# Reading an Acyl Carrier Protein Surface: A Helical Minibinder, Mutation by Mutation

## The surface and the starting design

The surface covered here belongs to an acyl carrier protein from Actinomycetes, a small helical protein of the family that carries growing acyl chains during fatty acid and polyketide synthesis. The binder lies against one long target helix, the loops on either side of it, and parts of two neighboring helices. This surface mixes exposed leucines with acidic side chains and a few basic ones, so a binder must satisfy both grease and charge.

Target sequence: MPEVDEIESVVREAVGKALRTTVDDWPVDRPLSEVPDGLFDSLAKLETVGLIERALATGPLAMDDAAAEFGTIASITSWVAGRT

Starting binder, a minibinder of 94 residues: SRERREVDRLVNEAQNIFIVLFRAPAVQAQKNPDDPELKEYYKDQANRAFDAHMKELERIEREAKDPKLKEEVRKLRDRNRERLPEVMRELFDN

This is the structural model for those sequences.
């Protein structure tokens, strides 16, 4: 089972790729809605989930409640951890 | 402003609906990775969801009165059109 900090690293890489930048310095509790120009939008969230699924080889993660959980790196990490 | 809050609400609702409608065929394609006819069927369903999303954002843009809000919605639509091919490849072809 992956450790939480390994999951966080995967989440940061996925979010960064979806945003076409690095988020290594983005605080884990800072809302991703604060990314300029609304760049963390619906396609970015879909891409993020897909990248996480591939990196962790999880198969499809349930996303029916994910819109609320995709507010921060910390909440995405917790969401993934609860499903892996 | 009141109009900004309303446009943000409409865009957020549209995006949440789109996520559900786009994700469903992507999941189904992932469950059947070795079936190219099913993959193409589900890619078509995902593209239809995207087209509906673009139409809803176009309606929100058209009905907004503030030129800044109209431009923000237009930029969102344009960015999504530019990014869709890569997202499709990542979700359906990898």

The target's central helix presents Ser42, Leu43, Lys45, Leu46, Glu47, Leu51, Glu53 and Arg54. Before it comes a loop with Asp37, Gly38, Leu39 and Asp41; beyond it lie Pro60 to Asp64, then Ala66 and Ala67. The binder meets this surface with its first and third helices. Phe18, Ile19 and Phe22 on helix 1 pack around Leu46, while Arg79, Arg83 and Val87 on helix 3 face the loop and Leu43.

Structures and binding outcomes alike are calculated here; none has been measured at the bench. Each round compares a variant with the best design so far.

## Round 1: N94G

Asn94 sits in the loop at the binder's C-terminal end, where it packs on the target's Arg54. The mutation to glycine comes out behind in the prediction, so the starting design stays in place. Gly94 has no steady contact with the target, and the binder's Glu86 also loses its salt bridge with Arg20. New hydrogen bonds from Asn12 and Gln15 to Lys45 do not make up the difference. The likely reason is simple: glycine has no side chain to rest against Arg54.

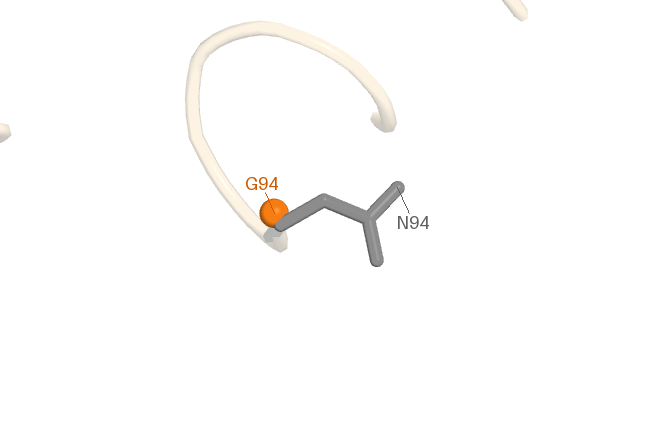
Close-up of N94G, old residue gray and new one orange, with the old binder laid onto the new pose; target residues would be blue, but none is close enough to be drawn. Dashes in these pictures mark polar contacts in a single prediction; the text goes by what most predictions agree on, which may be fewer bonds.

## Round 2: Q15E

Gln15, on helix 1, packs on the target's Ser42 and its side chain hydrogen-bonds to that residue's backbone. With glutamate here, predicted affinity is about level, and the starting design is kept. Glu15 still packs on Ser42, but the hydrogen bond is gone and the new negative charge lies close to Asp41. Those contacts alone would suggest a loss, and they do not explain why none appears.

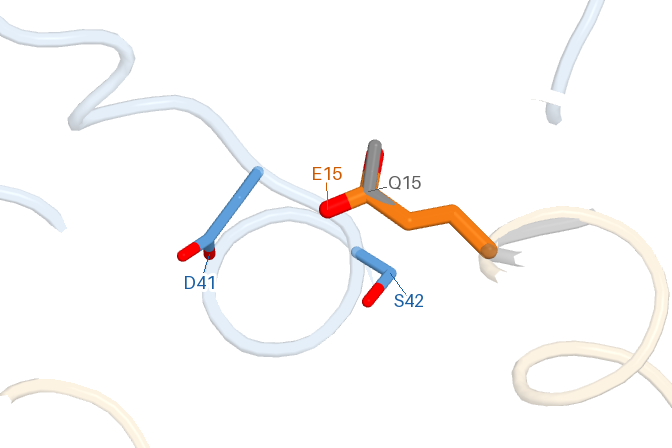
Close-up of Q15E beside the target's Asp41 and Ser42.

## Round 3: F18S

Phe18 lies on helix 1, its ring packed on the target's Ser42, Leu43 and Leu46. Replacing it with serine makes predicted affinity fall by a large margin, and the mutation is dropped. The model no longer settles on a reliable placement for the binder, so no new contacts can be read. Serine is small and polar, and probably cannot replace the ring's nonpolar contact with the two leucines.

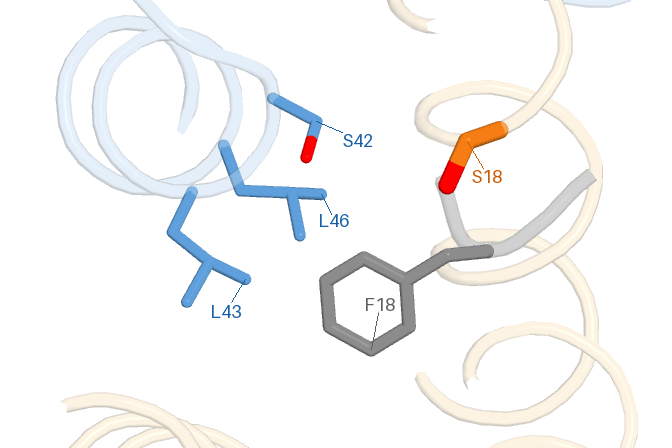
Close-up of F18S with the target's Ser42, Leu43 and Leu46.

## Round 4: F18Y

The same Phe18, with the same three neighbors, now becomes tyrosine, which keeps the ring and adds a hydroxyl. This variant also falls far behind in the prediction, and Phe18 remains. Again the modelled complex is too uncertain to give contacts. Since tyrosine is still aromatic, an aromatic ring alone does not seem to be enough; the added polar group may be poorly tolerated beside the leucines.

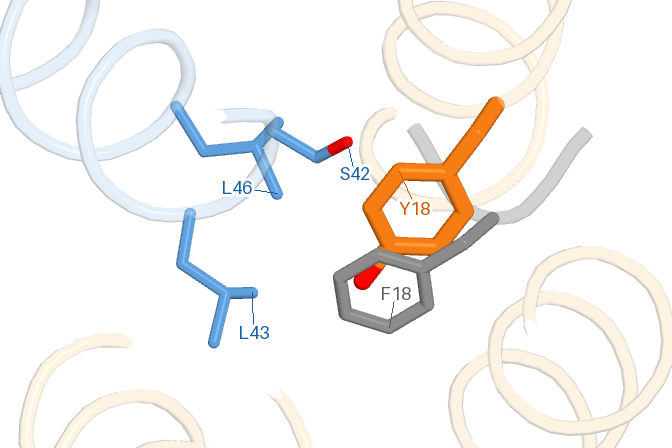
Close-up of F18Y with the target's Ser42, Leu43 and Leu46.

## Round 5: R23F and R79K

Two mutations arrive together. On helix 1, Arg23 packs on the target's Leu46 and Met63, forms a salt bridge with Glu53 and hydrogen-bonds to the backbone of Leu61. On helix 3, Arg79 packs on Leu39, pairs with Asp41 and hydrogen-bonds to the backbone of Asp37 and Gly38. The double mutant comes out far behind, and both arginines stay.

No trustworthy pose emerges. Phenylalanine cannot keep Arg23's charge pairing, and lysine, though still positive, has fewer groups for hydrogen bonding than arginine. Either change could matter, and this round cannot separate them.

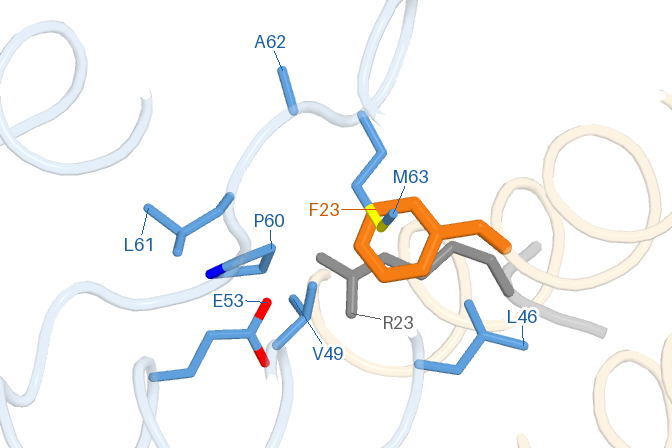
Close-up of R23F with the target's Leu46, Val49, Glu53, Pro60, Leu61, Ala62 and Met63.

## Round 6: V20K and N80S

Another pair: Val20, on helix 1, has no steady contact with the target, while Asn80, on helix 3, packs on Leu43. They become lysine and serine. Together they come out ahead in the prediction, and the double mutant becomes the best design so far.

Lys20 now packs on Asp64 and forms a salt bridge with it. Ser80 hydrogen-bonds to Asp41 and to the backbone of Ser42. A positive side chain near an acidic one is a plausible source of gain, but the share of each mutation is unknown.

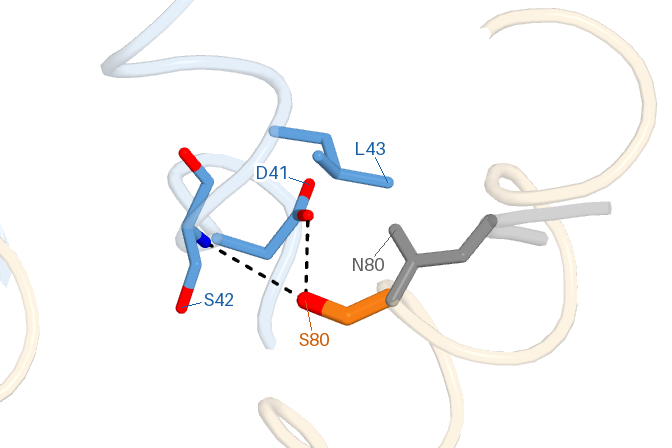
Close-up of N80S with the target's Asp41, Ser42 and Leu43.

## Round 7: N16D

In the new best design, Asn16 on helix 1 hydrogen-bonds to the target's Lys45 and to the backbone of Ala68, and packs on Met63. Its mutation to aspartate lowers predicted affinity, and Asn16 is retained. Asp16 makes only slight contact with Ala67. Hydrogen bonds from Asp8 to Ser33 and from Asn12 to Lys45 disappear too. Aspartate might have been expected to pair with Lys45, but the model shows no such contact; the lost hydrogen bonding is the likelier explanation.

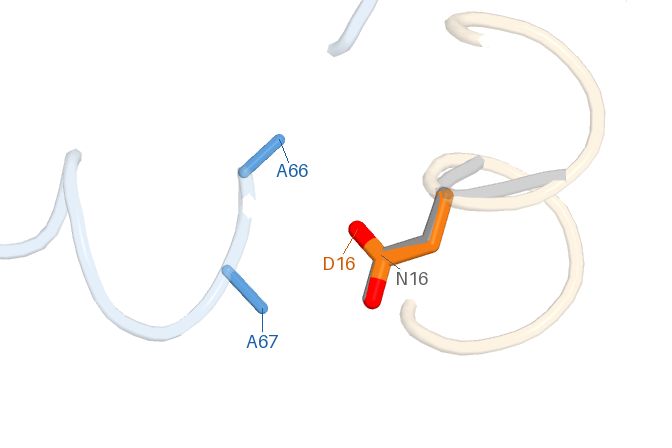
Close-up of N16D near the target's Ala66 and Ala67, with the old binder laid onto the new pose.

## Round 8: R23S

Arg23 returns, this time alone. In the current best design it packs on the target's Leu46 and forms a salt bridge with Glu53. Changed to serine, it gives a rise in predicted affinity, and R23S is carried forward with V20K and N80S.

The binder shifts on the surface. Ser23 hydrogen-bonds to the backbone of Met63, Phe18 regains its packing on Leu46, and Ile19 packs on Ser42 again. A smaller side chain may let helix 1 settle better, an advantage that would have to outweigh the lost salt bridge.

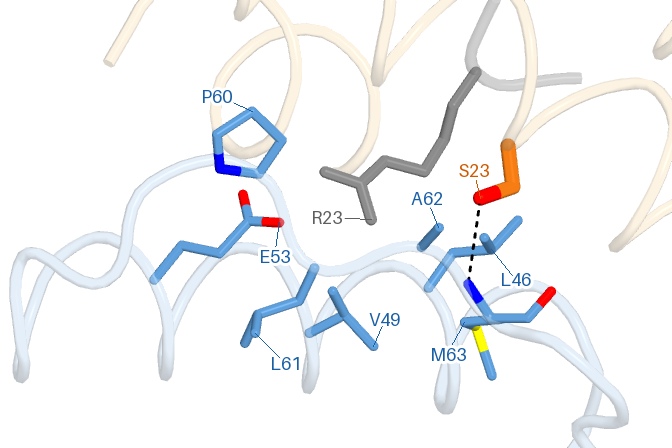
Close-up of R23S with the target's Leu46, Val49, Glu53, Pro60, Leu61, Ala62 and Met63.

## Round 9: R79E and V87E

Both mutations are on helix 3. Arg79 packs on the target's Leu39, pairs with Asp41 and hydrogen-bonds to the backbone of Gly38; Val87 packs on Leu43, Leu46 and Glu47. With glutamate at both positions the design drops far behind in the prediction, and neither change is kept. The model finds no dependable arrangement. Two negative charges have been placed where the target offers Asp41 and Glu47, so repulsion is a reasonable inference, though the two effects remain entangled.

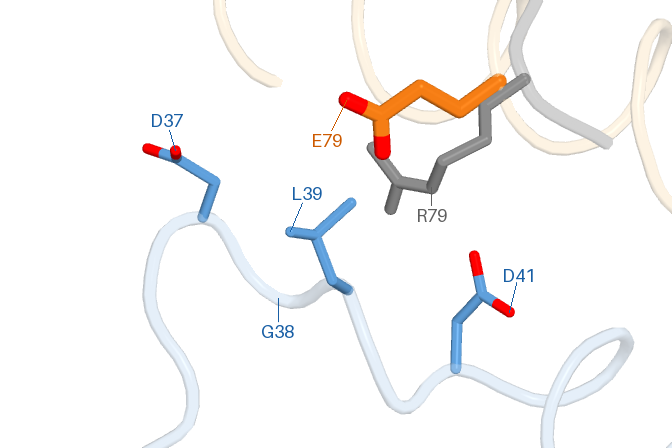
Close-up of R79E, laid onto the earlier design's pose, with the target's Asp37, Gly38, Leu39 and Asp41.

## Round 10: I19G

Ile19, on helix 1, packs on the target's Ser42, Lys45, Met63 and Ala66. Cutting it back to glycine sends predicted affinity down steeply, so isoleucine stays. Gly19 has only a trace of contact with Ser42, and nearby Phe18 loses its packing on Leu46. The missing nonpolar side chain probably leaves a gap between helix 1 and the target.

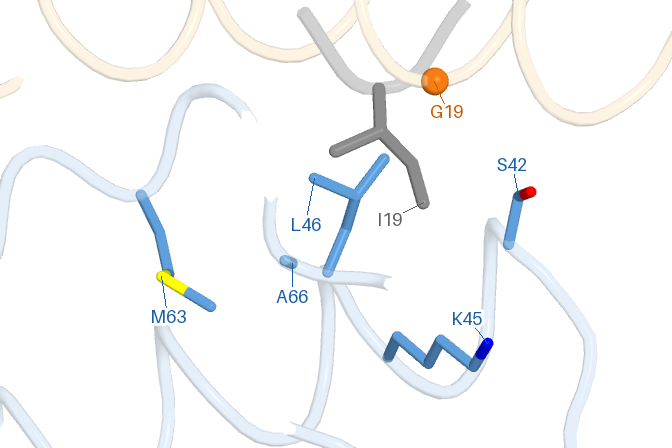
Close-up of I19G with the target's Ser42, Lys45, Leu46, Met63 and Ala66.

## Round 11: R83I

Arg83, on helix 3, hydrogen-bonds to the backbone of the target's Ala18 and packs on Leu43, although it also sits near the like-charged Arg20. Isoleucine in its place comes out behind, and Arg83 is kept. Ile83 preserves the packing on Leu43 and nothing more. Removing a positive charge from beside Arg20 does not rescue the variant; the lost hydrogen bond is the more likely influence.

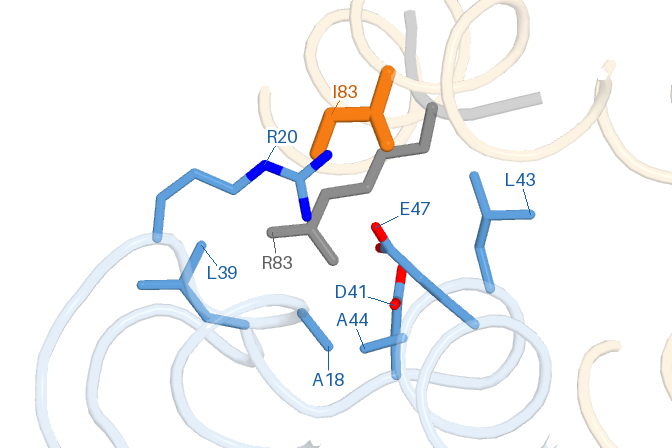
Close-up of R83I with the target's Ala18, Arg20, Leu39, Asp41, Leu43, Ala44 and Glu47.

## Round 12: E90L

Near the end of helix 3, Glu90 packs on the target's Gly50 and Leu51 and forms a salt bridge with Arg54. Leucine replaces it, and the variant moves ahead in the prediction, becoming the best design so far. Leu90 packs on Glu47, Leu51 and Arg54, and its backbone hydrogen-bonds to Arg54, as do those of Arg89 and Asp93. The salt bridge is gone, but a nonpolar side chain probably suits Leu51 better than a charged one.

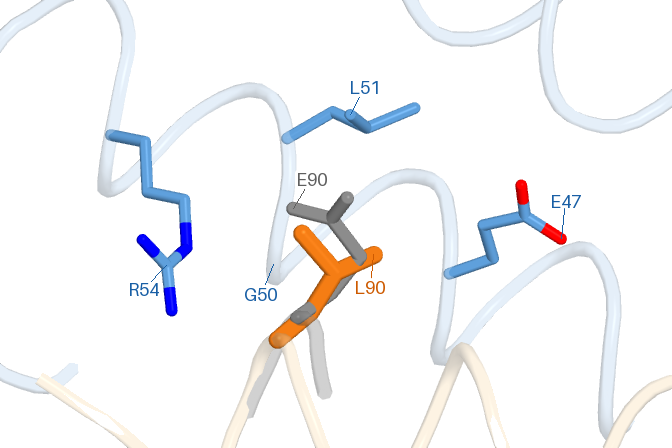
Close-up of E90L with the target's Glu47, Gly50, Leu51 and Arg54.

## Round 13: V87I and L90N

Val87 packs on the target's Leu43, Leu46 and Glu47, and the new Leu90 on Glu47, Leu51 and Arg54. They change together to isoleucine and asparagine. Predicted affinity falls sharply, and the best design is unchanged. Ile87 keeps only Leu43, while Asn90 just grazes Arg54. Hydrogen bonds made by Gln15 and Ser23 on helix 1 vanish as well. Asparagine's polarity may fit poorly near Leu51, but the loss cannot be assigned to one mutation.

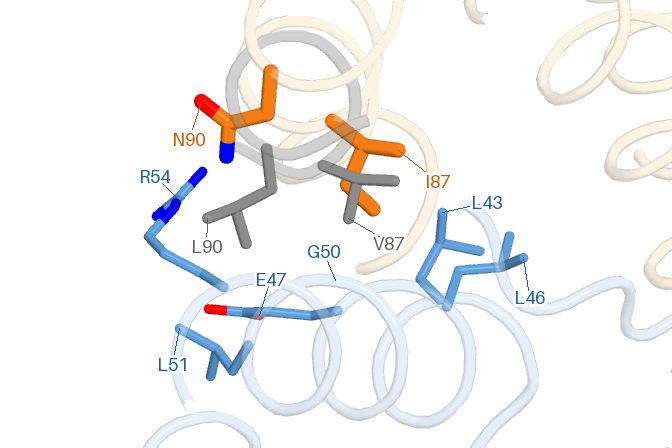
Close-up of L90N and V87I with the target's Leu43, Leu46, Glu47, Gly50, Leu51 and Arg54.

## Round 14: L91Q

Leu91, on helix 3, packs on the target's Leu46. Glutamine here leaves predicted affinity essentially unchanged, and leucine is kept. Gln91's side chain hydrogen-bonds to the backbone of Leu46 instead of packing on the residue. One kind of contact may roughly offset the other.

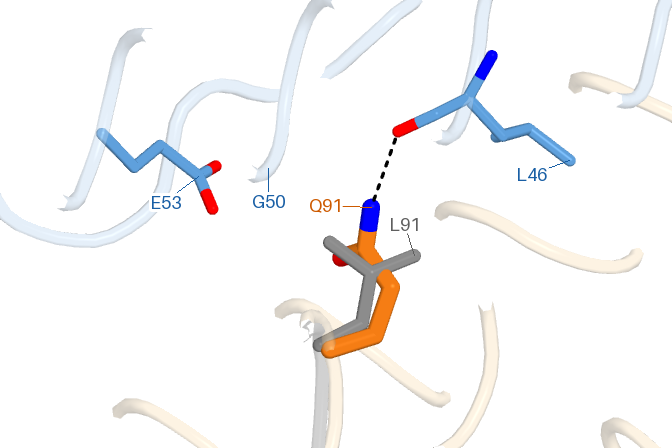
Close-up of L91Q with the target's Leu46, Gly50 and Glu53.

## Round 15: I19M

Ile19 still packs on Ser42, Lys45, Met63 and Ala66 of the target. As methionine, it performs about as well in the prediction, so the best design stands. Met19 keeps Ser42 and Lys45, gives up Met63 and Ala66, and reaches Leu46. Both side chains are nonpolar and of similar bulk, which may be why the exchange costs so little.

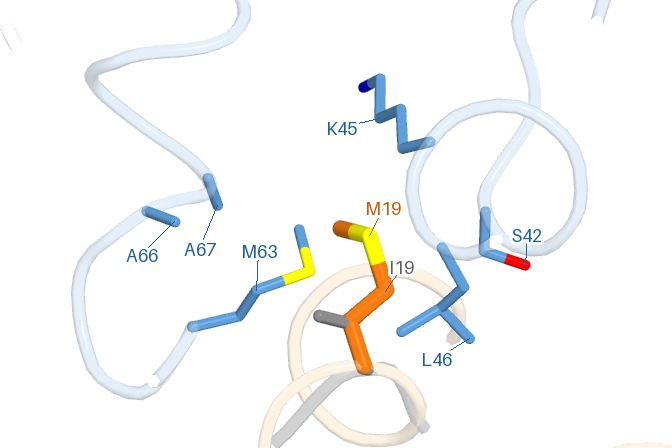
Close-up of I19M with the target's Ser42, Lys45, Leu46, Met63, Ala66 and Ala67.

## Round 16: L76H and L90Y

On helix 3, Leu76 packs on the target's Asp41, and Leu90 on Glu47, Leu51 and Arg54. Histidine and tyrosine take their places. The pair comes out far behind, and both leucines remain. Yet His76 still packs on Asp41, and Tyr90 keeps every contact of Leu90 while adding Gly50. Some losses appear on helix 1, where Gln15 gives up a hydrogen bond to Ser42 and Ile19 its packing on Lys45. The contacts do not account for so large a drop.

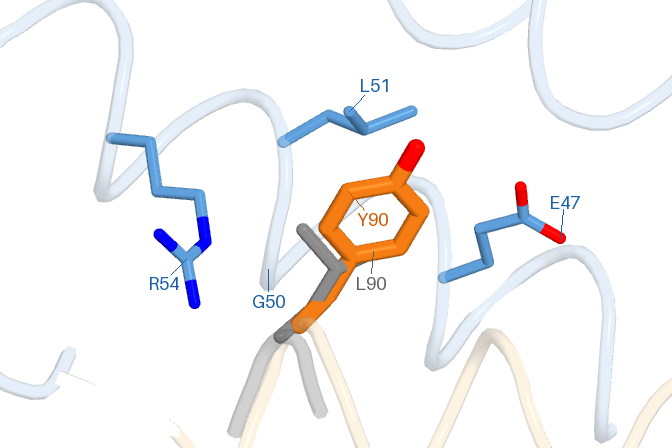
Close-up of L90Y with the target's Glu47, Gly50, Leu51 and Arg54.

## Round 17: Q30Y

Gln30, toward the end of helix 1, hydrogen-bonds to the target's Glu53 and packs on Pro60. Its replacement by tyrosine reduces predicted affinity, and Gln30 stays. Tyr30 packs on Gly59 and Pro60 but no longer bonds to Glu53, and Ser23 loses its hydrogen bond to the backbone of Met63. Extra aromatic surface seems not to repay the lost polar contacts.

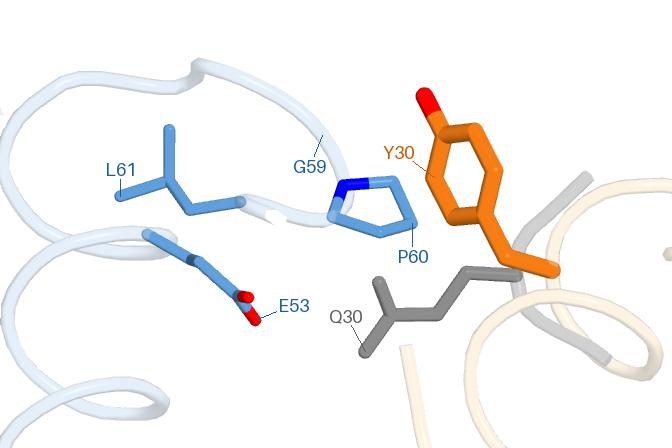
Close-up of Q30Y with the target's Glu53, Gly59, Pro60 and Leu61.

## The final design

The overall best is the design from round 12, which carries V20K, R23S, N80S and E90L. It comes out far ahead of the starting design in the prediction, with a confidently modelled interface.

Final binder sequence: SRERREVDRLVNEAQNIFIKLFSAPAVQAQKNPDDPELKEYYKDQANRAFDAHMKELERIEREAKDPKLKEEVRKLRDRSRERLPEVMRLLFDN

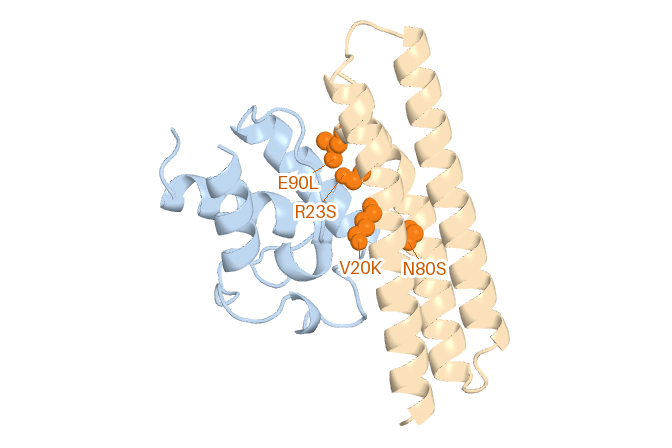
The whole final complex, target pale blue and binder pale orange, with side chains that differ from the start shown as orange spheres.

## What this target wants from a binder

The predictions favor a nonpolar core on helix 1. Position 18 calls for phenylalanine against Leu43 and Leu46: both serine and tyrosine fare far worse. Position 19 needs nonpolar bulk, with isoleucine and methionine about equal and glycine very poor. Around this core, the smaller polar contacts count: Asn16 and Gln30 are each better left alone, while Gln15 tolerates glutamate. At position 23, serine is preferred to arginine, a reminder that a visible salt bridge is not always worth keeping.

On helix 3, Arg83 is favored over isoleucine. Arg79 faces acidic Asp41 and probably matters, but it was changed only alongside other residues, as was Val87. Leucine at position 90 beats glutamate near Leu51; asparagine and tyrosine there appear only in pairs that fail badly, so their own effects are uncertain. Position 91 accepts leucine or glutamine. At the C-terminal end, Asn94 is favored over glycine.

Lys20 and Ser80 help as a pair, but the contacts first seen with them, to Asp64, Asp41 and the backbone of Ser42, are absent from the final modelled interface, so their roles remain open. The safest reading is to keep nonpolar side chains over the leucines, keep arginine near the acidic loop, and avoid polar groups at position 18, lost bulk at position 19, and, more tentatively, new negative charges facing Asp41 and Glu47.